# Substitutions in an antibody Fv directed at an ASCH domain-containing protein

The target is an ASCH domain-containing protein from Euryarchaeota.

Target sequence: MMTEKKKGLIVREPYATLIVEGEKVWEIRKSRTKIRGEVLIISNGKAIGKAELVDVLGPFSPEELAEHFDKHRAEPEFLKEYSNGKPLYAWVFKNAEKFEKPKEVEMAKGVQIWANVVLKD

Starting Fv, with the heavy chain (HC) and light chain (LC) each numbered sequentially: VH: EVQLVESGGGLVQPGGSLRLSCAASGFTFSYYAMNWVRQAPGKGLEWVGQIQIKIVGSTTHYAESVKGRFTISRDDSKNSLYLQMNSLKTEDTAVYYCARENGRVLSFSYWGQGTTVTVSS VL: DIVMTQTPLSLSVTPGQPASISCKSSQSLLTYDGTTALNWVLQKPGQSPQRLIYELSNRSSGVPDRFSGSGSGTDFTLKISRVEAEDVGVYYCMQGDLPPTFGQGTKLEIK

Structure prediction before any mutation:
């Protein structure tokens, strides 16, 4: 039986839940990405849903992002600390879907941004 | 110019009730989860509870020692955090601090000056 | 709940000398995204607590570079390279999972 690997994005709560519910449509990161299409949203080691990565916007300053709280839901103080004087980027999601229950996954440990995951069952 | 100012402390008999308030200014209060932390006389710090932001459902969490007796609420239109304390015990005697939550992991980036609650016969 | 254990509970230091405070957690504080959920908090005499170090080793704004945090999954250290009189107070480690928990505190005094 072939096991398909999928792209997973590791996100902390409550932000991971906000993404799969469609309440957070921008994920703020320190770099651009060329990855597009369906990604699994990984929270606490489990896949809780999926969303489609459709665009990357930026560069932004923390001050510019403060005007878009309804899109990213990140605290202004966090953005300033996270940026540390460098530009930030918004990874734009559409078509979010929350799973009825979290799915078990296999993935490499210590991955900070993108994980290659295998859904269990 | 971030300020957190607690009020409502005082002397109360065991079994009594008090309501603490924390007035926030200098930041967008509705963007931040808020916490209560207490310190008994001559003792260390003890977390009391948390309330999340409205988009997360303003969900609350409590230390086991206060669960069922204390209730945290917030009013974003008044930039205010509250702690309703019922069925008070002498062990609840402490300075109570409100604290602003921030970061990828839970941390308290700003603390108020505290208000003193004394529970004695 | 995660138990945080500090040693020593009291420390008396000659000005200009280094100081080191140990904190141990009952389980790993390493999260899935590679960050470590450890904070250091300072309470100076007569003052409210203030955040000193967040996410293991990041100094809060205004904290002098003589303060450094380090460690691994369960063993953590706060170091002060040269203690000054203004450093007196009680130092707490705090883990940043829900529910957050504090160590017992280490009282730093000048002798």
């Amino acid at each position: 039986m072939m096991t398909e690997k999928k792209k997973g994005l590791i996100v902390r709560e409550p932000y991971a839940t906000l993404i799969v519910e469609g309440e957070k449509v921008w994920e703020i990161r320190k770099s651009r990405t060329k990855i597009r299409g369906e990604v699994l949203i990984i929270s606490n080691g489990k896949a809780i849903g999926k969303a489609e990565l459709v665009d990357v916007l930026g560069p932004f300053s923390p001050e510019e992002l403060a005007e878009h709280f309804d899109k990213h839901r990140a605290e202004p103080e966090f953005l300033k600390e996270y940026s540390n004087g460098k530009p930030l980027y918004a990874w734009v999601f559409k078509n979010a879907e929350k799973f009825e229950k979290p799915k078990e996954v296999e993935m490499a440990k210590g991955v900070q941004i993108w994980a290659n995951v295998v859904l269990k069952d | 110019e971030v300020q957190l100012v607690e009020s409502g402390g005082g002397l109360v008999q065991p079994g009594g009730s008090l309501r603490l308030s924390c007035a926030a200014s200098g930041f967008t209060f509705s963007y931040y989860a808020m916490n209560w932390v207490r310190q008994a006389p001559g003792k260390g710090l003890e977390w009391v509870g948390q309330i999340q932001i409205k988009i997360v459902g303003s969900t609350t969490h409590y230390a086991e020692s206060v669960k069922g007796r204390f209730t945290i609420s917030r009013d974003d239109s008044k930039n205010s955090l509250y702690l309703q304390m019922n069925s008070l015990k002498t062990e609840d005697t402490a300075v109570y601090y409100c604290a602003r939550e921030n970061g990828r992991v839970l941390s308290f980036s700003y603390w108020g000056q505290g208000t003193t609650v004394t529970v004695s016969s | 709940d995660i138990v945080m254990t500090q040693t020593p509970l009291s420390l008396s230091v000659t000005p200009g000398q280094p100081a080191s405070i140990s904190c141990k957690s009952s389980q790993s504080l390493l999260t899935y995204d590679g960050t470590t959920a450890l904070n250091w908090v300072l309470q100076k005499p007569g003052q409210s607590p203030q955040r000193l170090i967040y996410e293991l080793s990041n100094r809060s704004s205004g904290v002098p570079d003589r303060f450094s945090g380090s460690g691994s999954g369960t063993d953590f250290t706060l170091k002060i390279s040269r203690v000054e009189a203004e450093d007196v107070g009680v130092y707490y480690c705090m883990q940043g999972d829900l529910p957050p928990t504090f160590g017992q505190g280490t009282k730093l005094e000048i002798k």

Every structure and binding outcome described here is computed rather than measured.

## 1. HC Tyr31 to Arg and LC Tyr32 to Ser

Changing HC Tyr31 to Arg and LC Tyr32 to Ser gives a predicted loss against the starting design, which remains the template. HC Arg31 keeps target Phe69 but trades Pro76 for a salt bridge to Glu75. LC Ser32 meets target Ile10 in place of Asn44, Gly45 and Met107. The pose shifts, and neither substitution can be blamed separately.

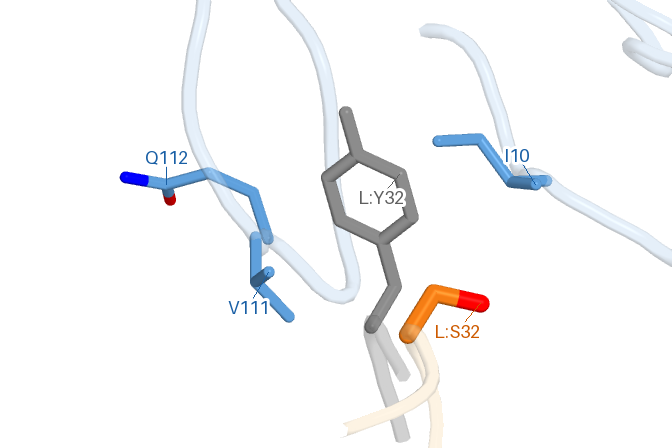
LC Tyr32 (gray) to Ser (orange) near target Ile10, Val111 and Gln112 (blue), with the old binder overlaid on the new pose. The close-ups each come from a single predicted structure, whose polar contacts are dashed; only those that persist from model to model count as bonds in the text.

## 2. HC Glu101 to Met and HC Ser109 to Asn

Together, HC Glu101 to Met and HC Ser109 to Asn cause a large predicted loss. In the template, the glutamate only grazes target Glu75, while the serine hydrogen-bonds to target Glu77. The variant cannot be placed reliably, so its contacts offer no explanation.

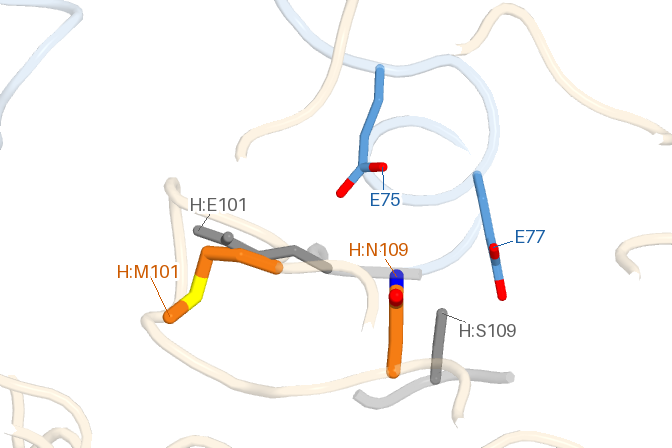
HC Glu101 to Met and HC Ser109 to Asn, with target Glu75 and Glu77.

## 3. HC Tyr31 to Arg

Alone, HC Tyr31 to Arg produces a large predicted loss. Arginine retains target Phe69 but loses Pro76, this time without a salt bridge. As the pose shifts, neighbouring HC Tyr32 also leaves target Pro76 and the Glu77 backbone. The ring at HC 31 may therefore help seat this loop.

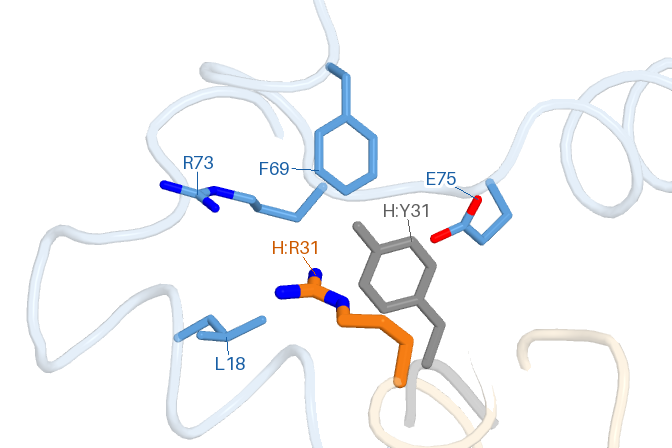
HC Tyr31 to Arg near target Phe69, Arg73 and Glu75, with the old binder overlaid on the new pose.

## 4. HC Arg104 to Leu

The substitution HC Arg104 to Leu, in CDR-H3, brings a predicted loss. Leucine still lies against target Arg12 and Phe78 and adds Tyr15, but the backbone hydrogen bond to Arg12 disappears. The extra nonpolar contact apparently fails to compensate in this loop.

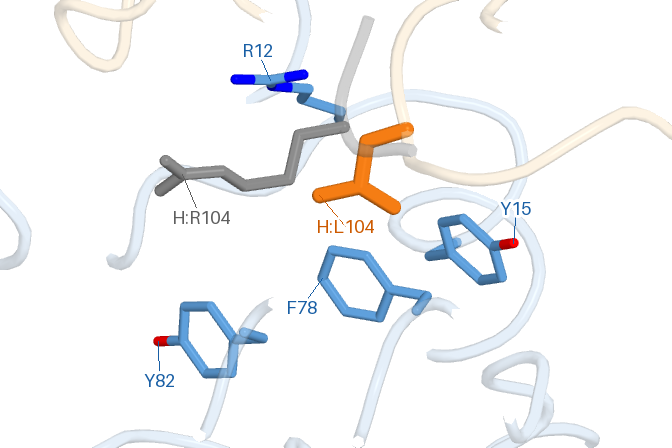
HC Arg104 to Leu among target Arg12, Tyr15, Phe78 and Tyr82.

## 5. HC Gly103 to Pro

With HC Gly103 to Pro, predicted binding is essentially unchanged, and the template stands. Glycine scarcely reaches target Glu75 and Phe78, whereas proline rests against Pro14, Tyr15 and Phe78. The pose shifts, however, and HC Tyr31 and Tyr32 lose target Pro76, which may cancel the benefit.

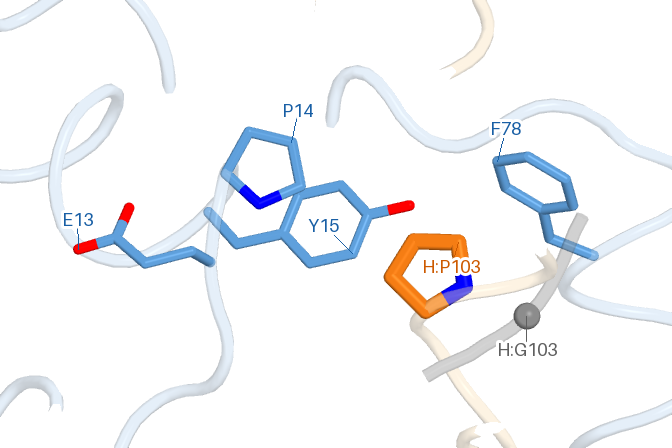
HC Gly103 to Pro beside target Pro14, Tyr15 and Phe78.

## 6. LC Tyr32 to Ser

By itself, LC Tyr32 to Ser leads to a large predicted loss. This CDR-L1 residue exchanges target Asn44, Gly45 and Met107 for Ile10 and a main-chain hydrogen bond with Gln112, probably a poor return for the ring's packing in this pose. Both substitutions of trial 1 thus fare worse alone than together.

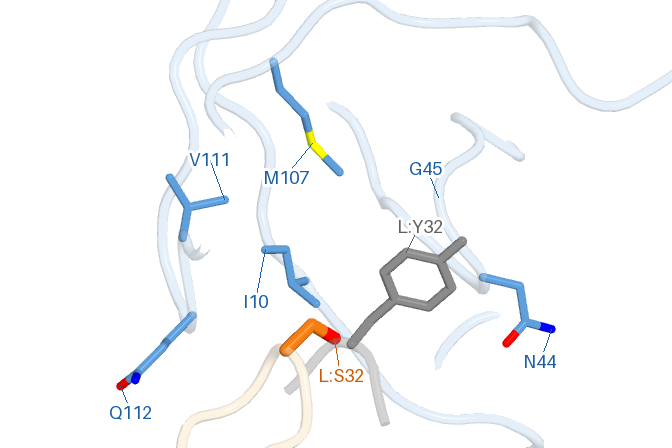
LC Tyr32 to Ser, with target Ile10, Asn44, Gly45, Met107 and Gln112.

## 7. HC Tyr32 to Arg

For HC Tyr32 to Arg, the predicted loss is large. The tyrosine lies along target Glu75, Pro76 and Glu77 and hydrogen-bonds to the Glu77 backbone. Arginine might seem suited to this acidic stretch, but no dependable pose emerges, leaving the cause unresolved.

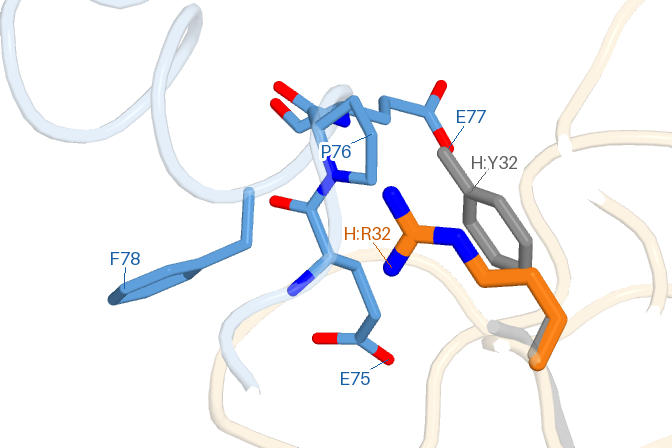
HC Tyr32 to Arg near target Glu75, Pro76 and Glu77, with the variant overlaid on the earlier pose.

## 8. HC Gly103 to Pro and HC Arg104 to Leu

Combining HC Gly103 to Pro with HC Arg104 to Leu yields a large predicted gain, and this design becomes the template. In a shifted pose, proline again meets target Pro14, Tyr15 and Phe78. Leucine contacts target Tyr15, Phe78, Leu79 and Tyr82, and keeps the backbone hydrogen bond to Arg12 that was lost in trial 4.

Neither substitution helps alone. Proline restricts backbone rotation, and plausibly holds the loop where leucine can enter the hydrophobic patch without sacrificing that bond.

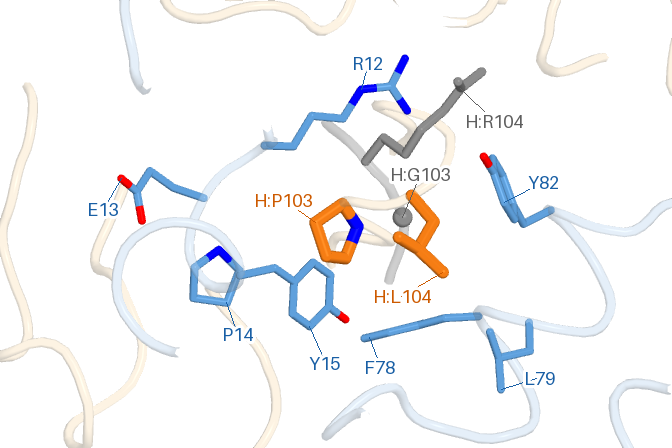
HC Gly103 to Pro and HC Arg104 to Leu, with target Arg12, Pro14, Tyr15, Phe78, Leu79 and Tyr82.

## 9. LC Tyr32 to Ser

On the new template, LC Tyr32 to Ser is predicted to be neutral and is not retained. Serine gives up target Arg12 and Arg29 but preserves the Ile10 contact and a main-chain hydrogen bond with Ile113. The tyrosine has already left the patch it occupied before trial 6, which may explain why its ring now matters less.

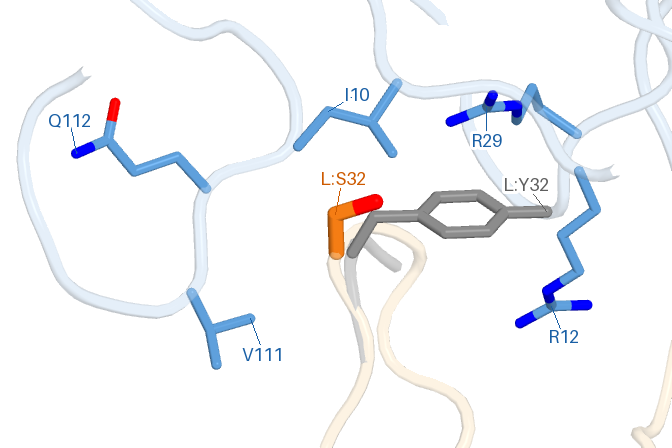
LC Tyr32 to Ser near target Ile10, Arg12 and Arg29.

## 10. HC Ile55 to Val

Shortening HC Ile55 to Val in CDR-H2 leaves the prediction about level, so isoleucine stays. Valine maintains contact with target Leu18 but not Glu23, suggesting that the latter contributes little here.

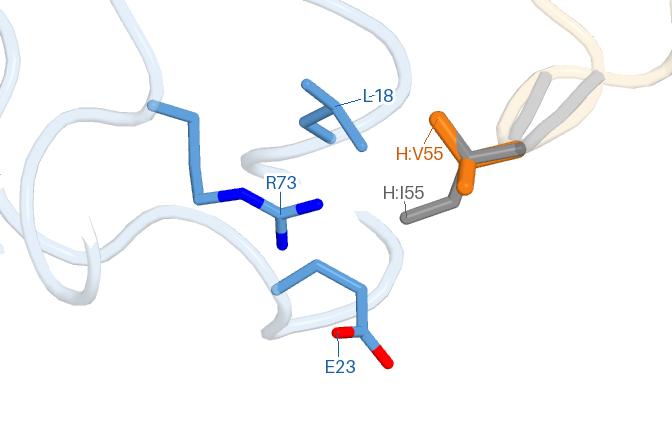
HC Ile55 to Val beside target Leu18, Glu23 and Arg73.

## 11. HC Asn102 to Leu

HC Asn102 to Leu incurs a large predicted loss. Leucine keeps target Phe78 and adds Glu75 and Glu77, but cannot make asparagine's hydrogen bond to Glu81. HC Leu104 also loses target Leu79. A nonpolar side chain seems ill suited to a position among carboxylates.

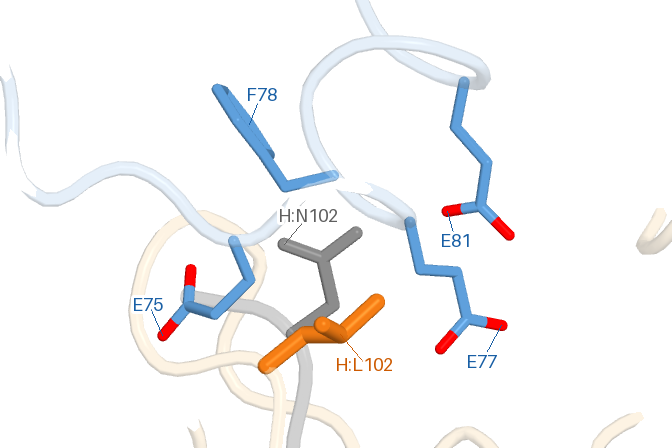
HC Asn102 to Leu among target Glu75, Glu77, Phe78 and Glu81.

## 12. HC Leu104 to Lys

Neither a predicted gain nor a loss follows from HC Leu104 to Lys, and leucine is kept. Lysine preserves the backbone bond to target Arg12 and the packing with Tyr15, Phe78, Leu79 and Tyr82. It adds a salt bridge to target Glu27 and a hydrogen bond to the Ile28 backbone, perhaps only repaying the cost of burying its charge.

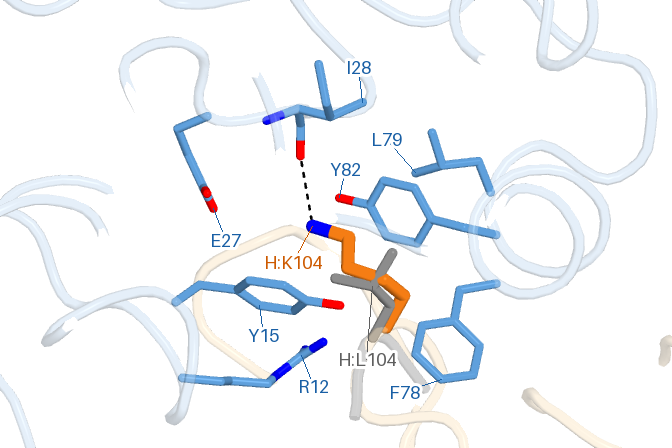
HC Leu104 to Lys, with target Tyr15, Glu27, Ile28, Phe78 and Tyr82.

## 13. HC Leu104 to Tyr

HC Leu104 to Tyr makes no appreciable predicted difference and is not adopted. Tyrosine retains leucine's contacts, reaches target Ile28 and Ala74, and hydrogen-bonds to Lys24. With HC Pro103 present, the shared packing and backbone bond appear to matter more than such additions.

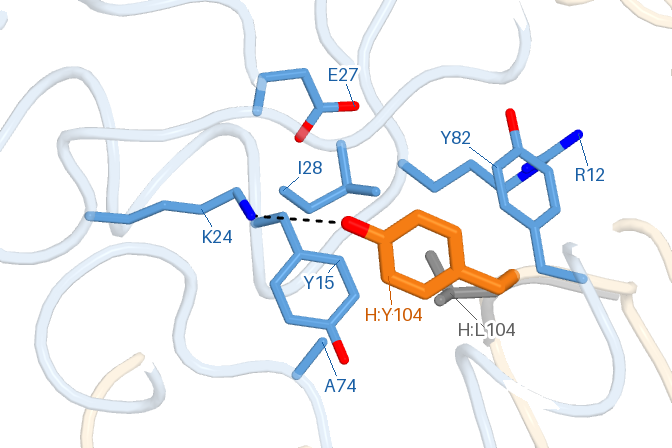
HC Leu104 to Tyr, with target Tyr15, Lys24, Ile28, Ala74 and Tyr82.

## 14. HC Tyr32 to Val

Changing HC Tyr32 to Val gives a predicted gain and is carried into the template. Valine keeps target Phe78 and releases Glu75. HC Phe27 now lies against that glutamate, while HC Thr28 forms a backbone hydrogen bond to it and touches target Phe69. The smaller side chain may let the preceding part of CDR-H1 settle onto the target.

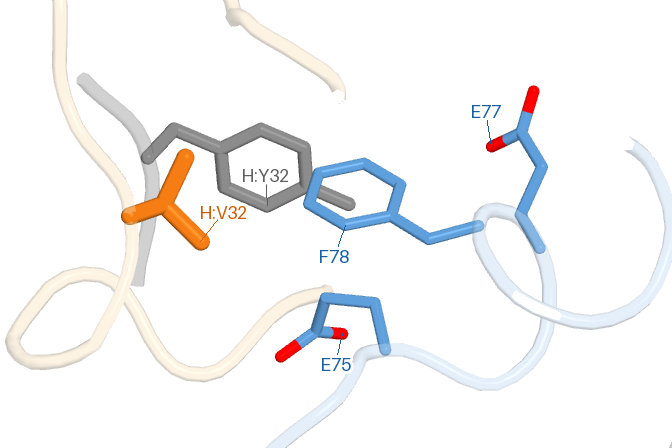
HC Tyr32 to Val near target Glu75, Glu77 and Phe78.

## 15. HC Ile55 to Leu and HC Asn102 to Ser

Pairing HC Ile55 to Leu with HC Asn102 to Ser results in a predicted loss. Leucine swaps target Glu21 for Arg73. Serine keeps the hydrogen bond to target Glu81 but lacks the one asparagine makes to the Phe78 backbone in this template. The new HC Phe27 and Thr28 contacts also vanish, and the share of each substitution is unknown.

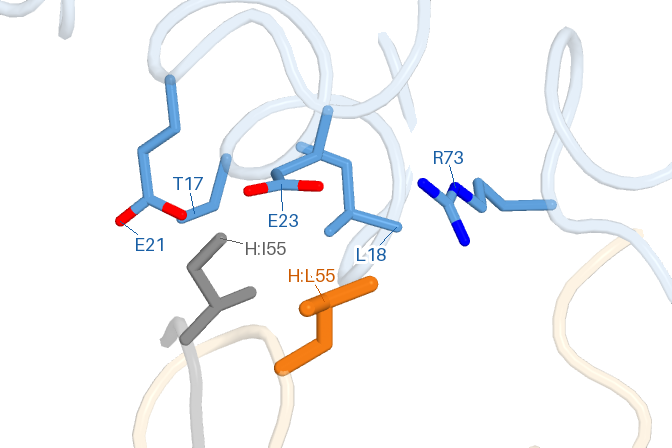
HC Ile55 to Leu beside target Leu18, Glu21, Glu23 and Arg73.

## 16. HC Val32 to Phe and HC Ile55 to Val

HC Val32 to Phe with HC Ile55 to Val registers a predicted loss. Phenylalanine touches target Glu75 as tyrosine did, and HC Phe27 and Thr28 lose their hold. HC Val55 keeps target Leu18 but not Glu21 or Glu23. The restored ring is the likelier cause, since HC Val55 is neutral in trial 10, albeit on an earlier template.

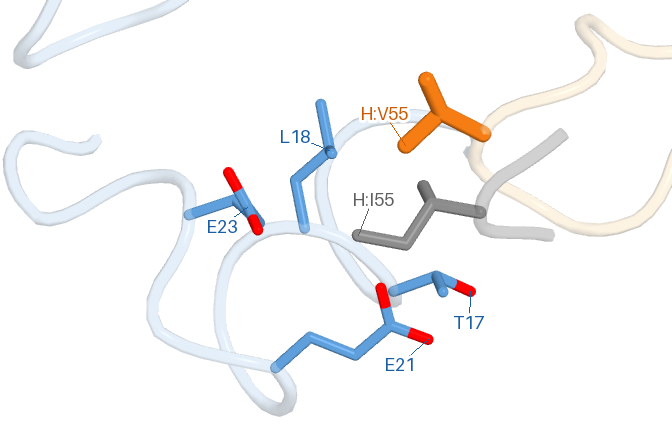
HC Ile55 to Val beside target Thr17, Leu18, Glu21 and Glu23.

## 17. HC Gln52 to Leu

For HC Gln52 to Leu, the result is a predicted loss. Glutamine only brushes target Glu13 and Pro14, and leucine only Glu13, so local contacts explain little. The effect may be indirect, as HC Phe27 and Thr28 again disengage.

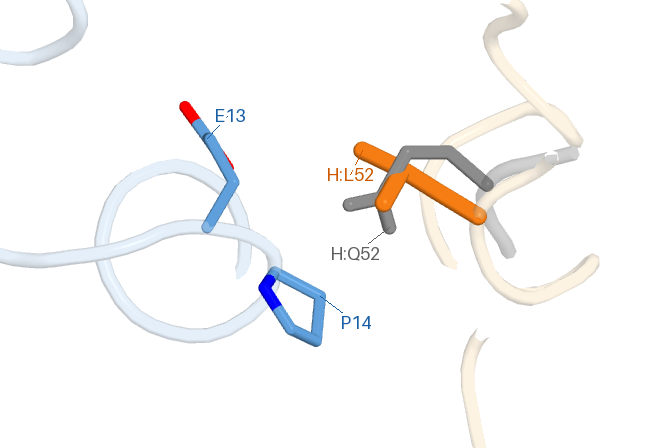
HC Gln52 to Leu near target Glu13 and Pro14.

## The final design and what the predictions favor

The best design is that of trial 14, a large predicted gain over the start. It carries HC Tyr32 to Val, HC Gly103 to Pro and HC Arg104 to Leu.

Final sequence: VH: EVQLVESGGGLVQPGGSLRLSCAASGFTFSYVAMNWVRQAPGKGLEWVGQIQIKIVGSTTHYAESVKGRFTISRDDSKNSLYLQMNSLKTEDTAVYYCARENPLVLSFSYWGQGTTVTVSS VL: DIVMTQTPLSLSVTPGQPASISCKSSQSLLTYDGTTALNWVLQKPGQSPQRLIYELSNRSSGVPDRFSGSGSGTDFTLKISRVEAEDVGVYYCMQGDLPPTFGQGTKLEIK

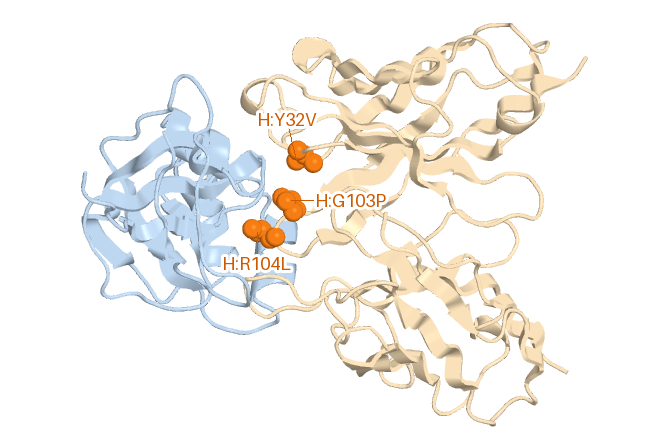
The final complex, with the target pale blue, the binder pale orange and the side chains that differ from the start as orange spheres.

The predictions favor a CDR-H3 that covers target Pro14, Tyr15, Phe78, Leu79 and Tyr82 while its backbone hydrogen-bonds to Arg12. Proline at HC 103 achieves this with leucine at HC 104, where lysine and tyrosine serve about equally well. Polar partners surround this core: HC Asn102 hydrogen-bonds to target Glu81, and the modelled salt bridges, untested by substitution, join HC Arg100 to target Glu77, LC Arg51 to target Glu81, LC Asp33 to target Arg12 and LC Glu55 to target Lys30.

In CDR-H1, the predictions prefer tyrosine at HC 31 and a small nonpolar residue at HC 32, with HC Phe27 and Thr28 reaching the target. In CDR-H2, they favor keeping HC Gln52 and an aliphatic residue at HC 55 against target Leu18. They disfavor arginine at HC 31 or 32 despite the nearby acids, leucine at HC 102, and leucine at HC 104 without the adjacent proline.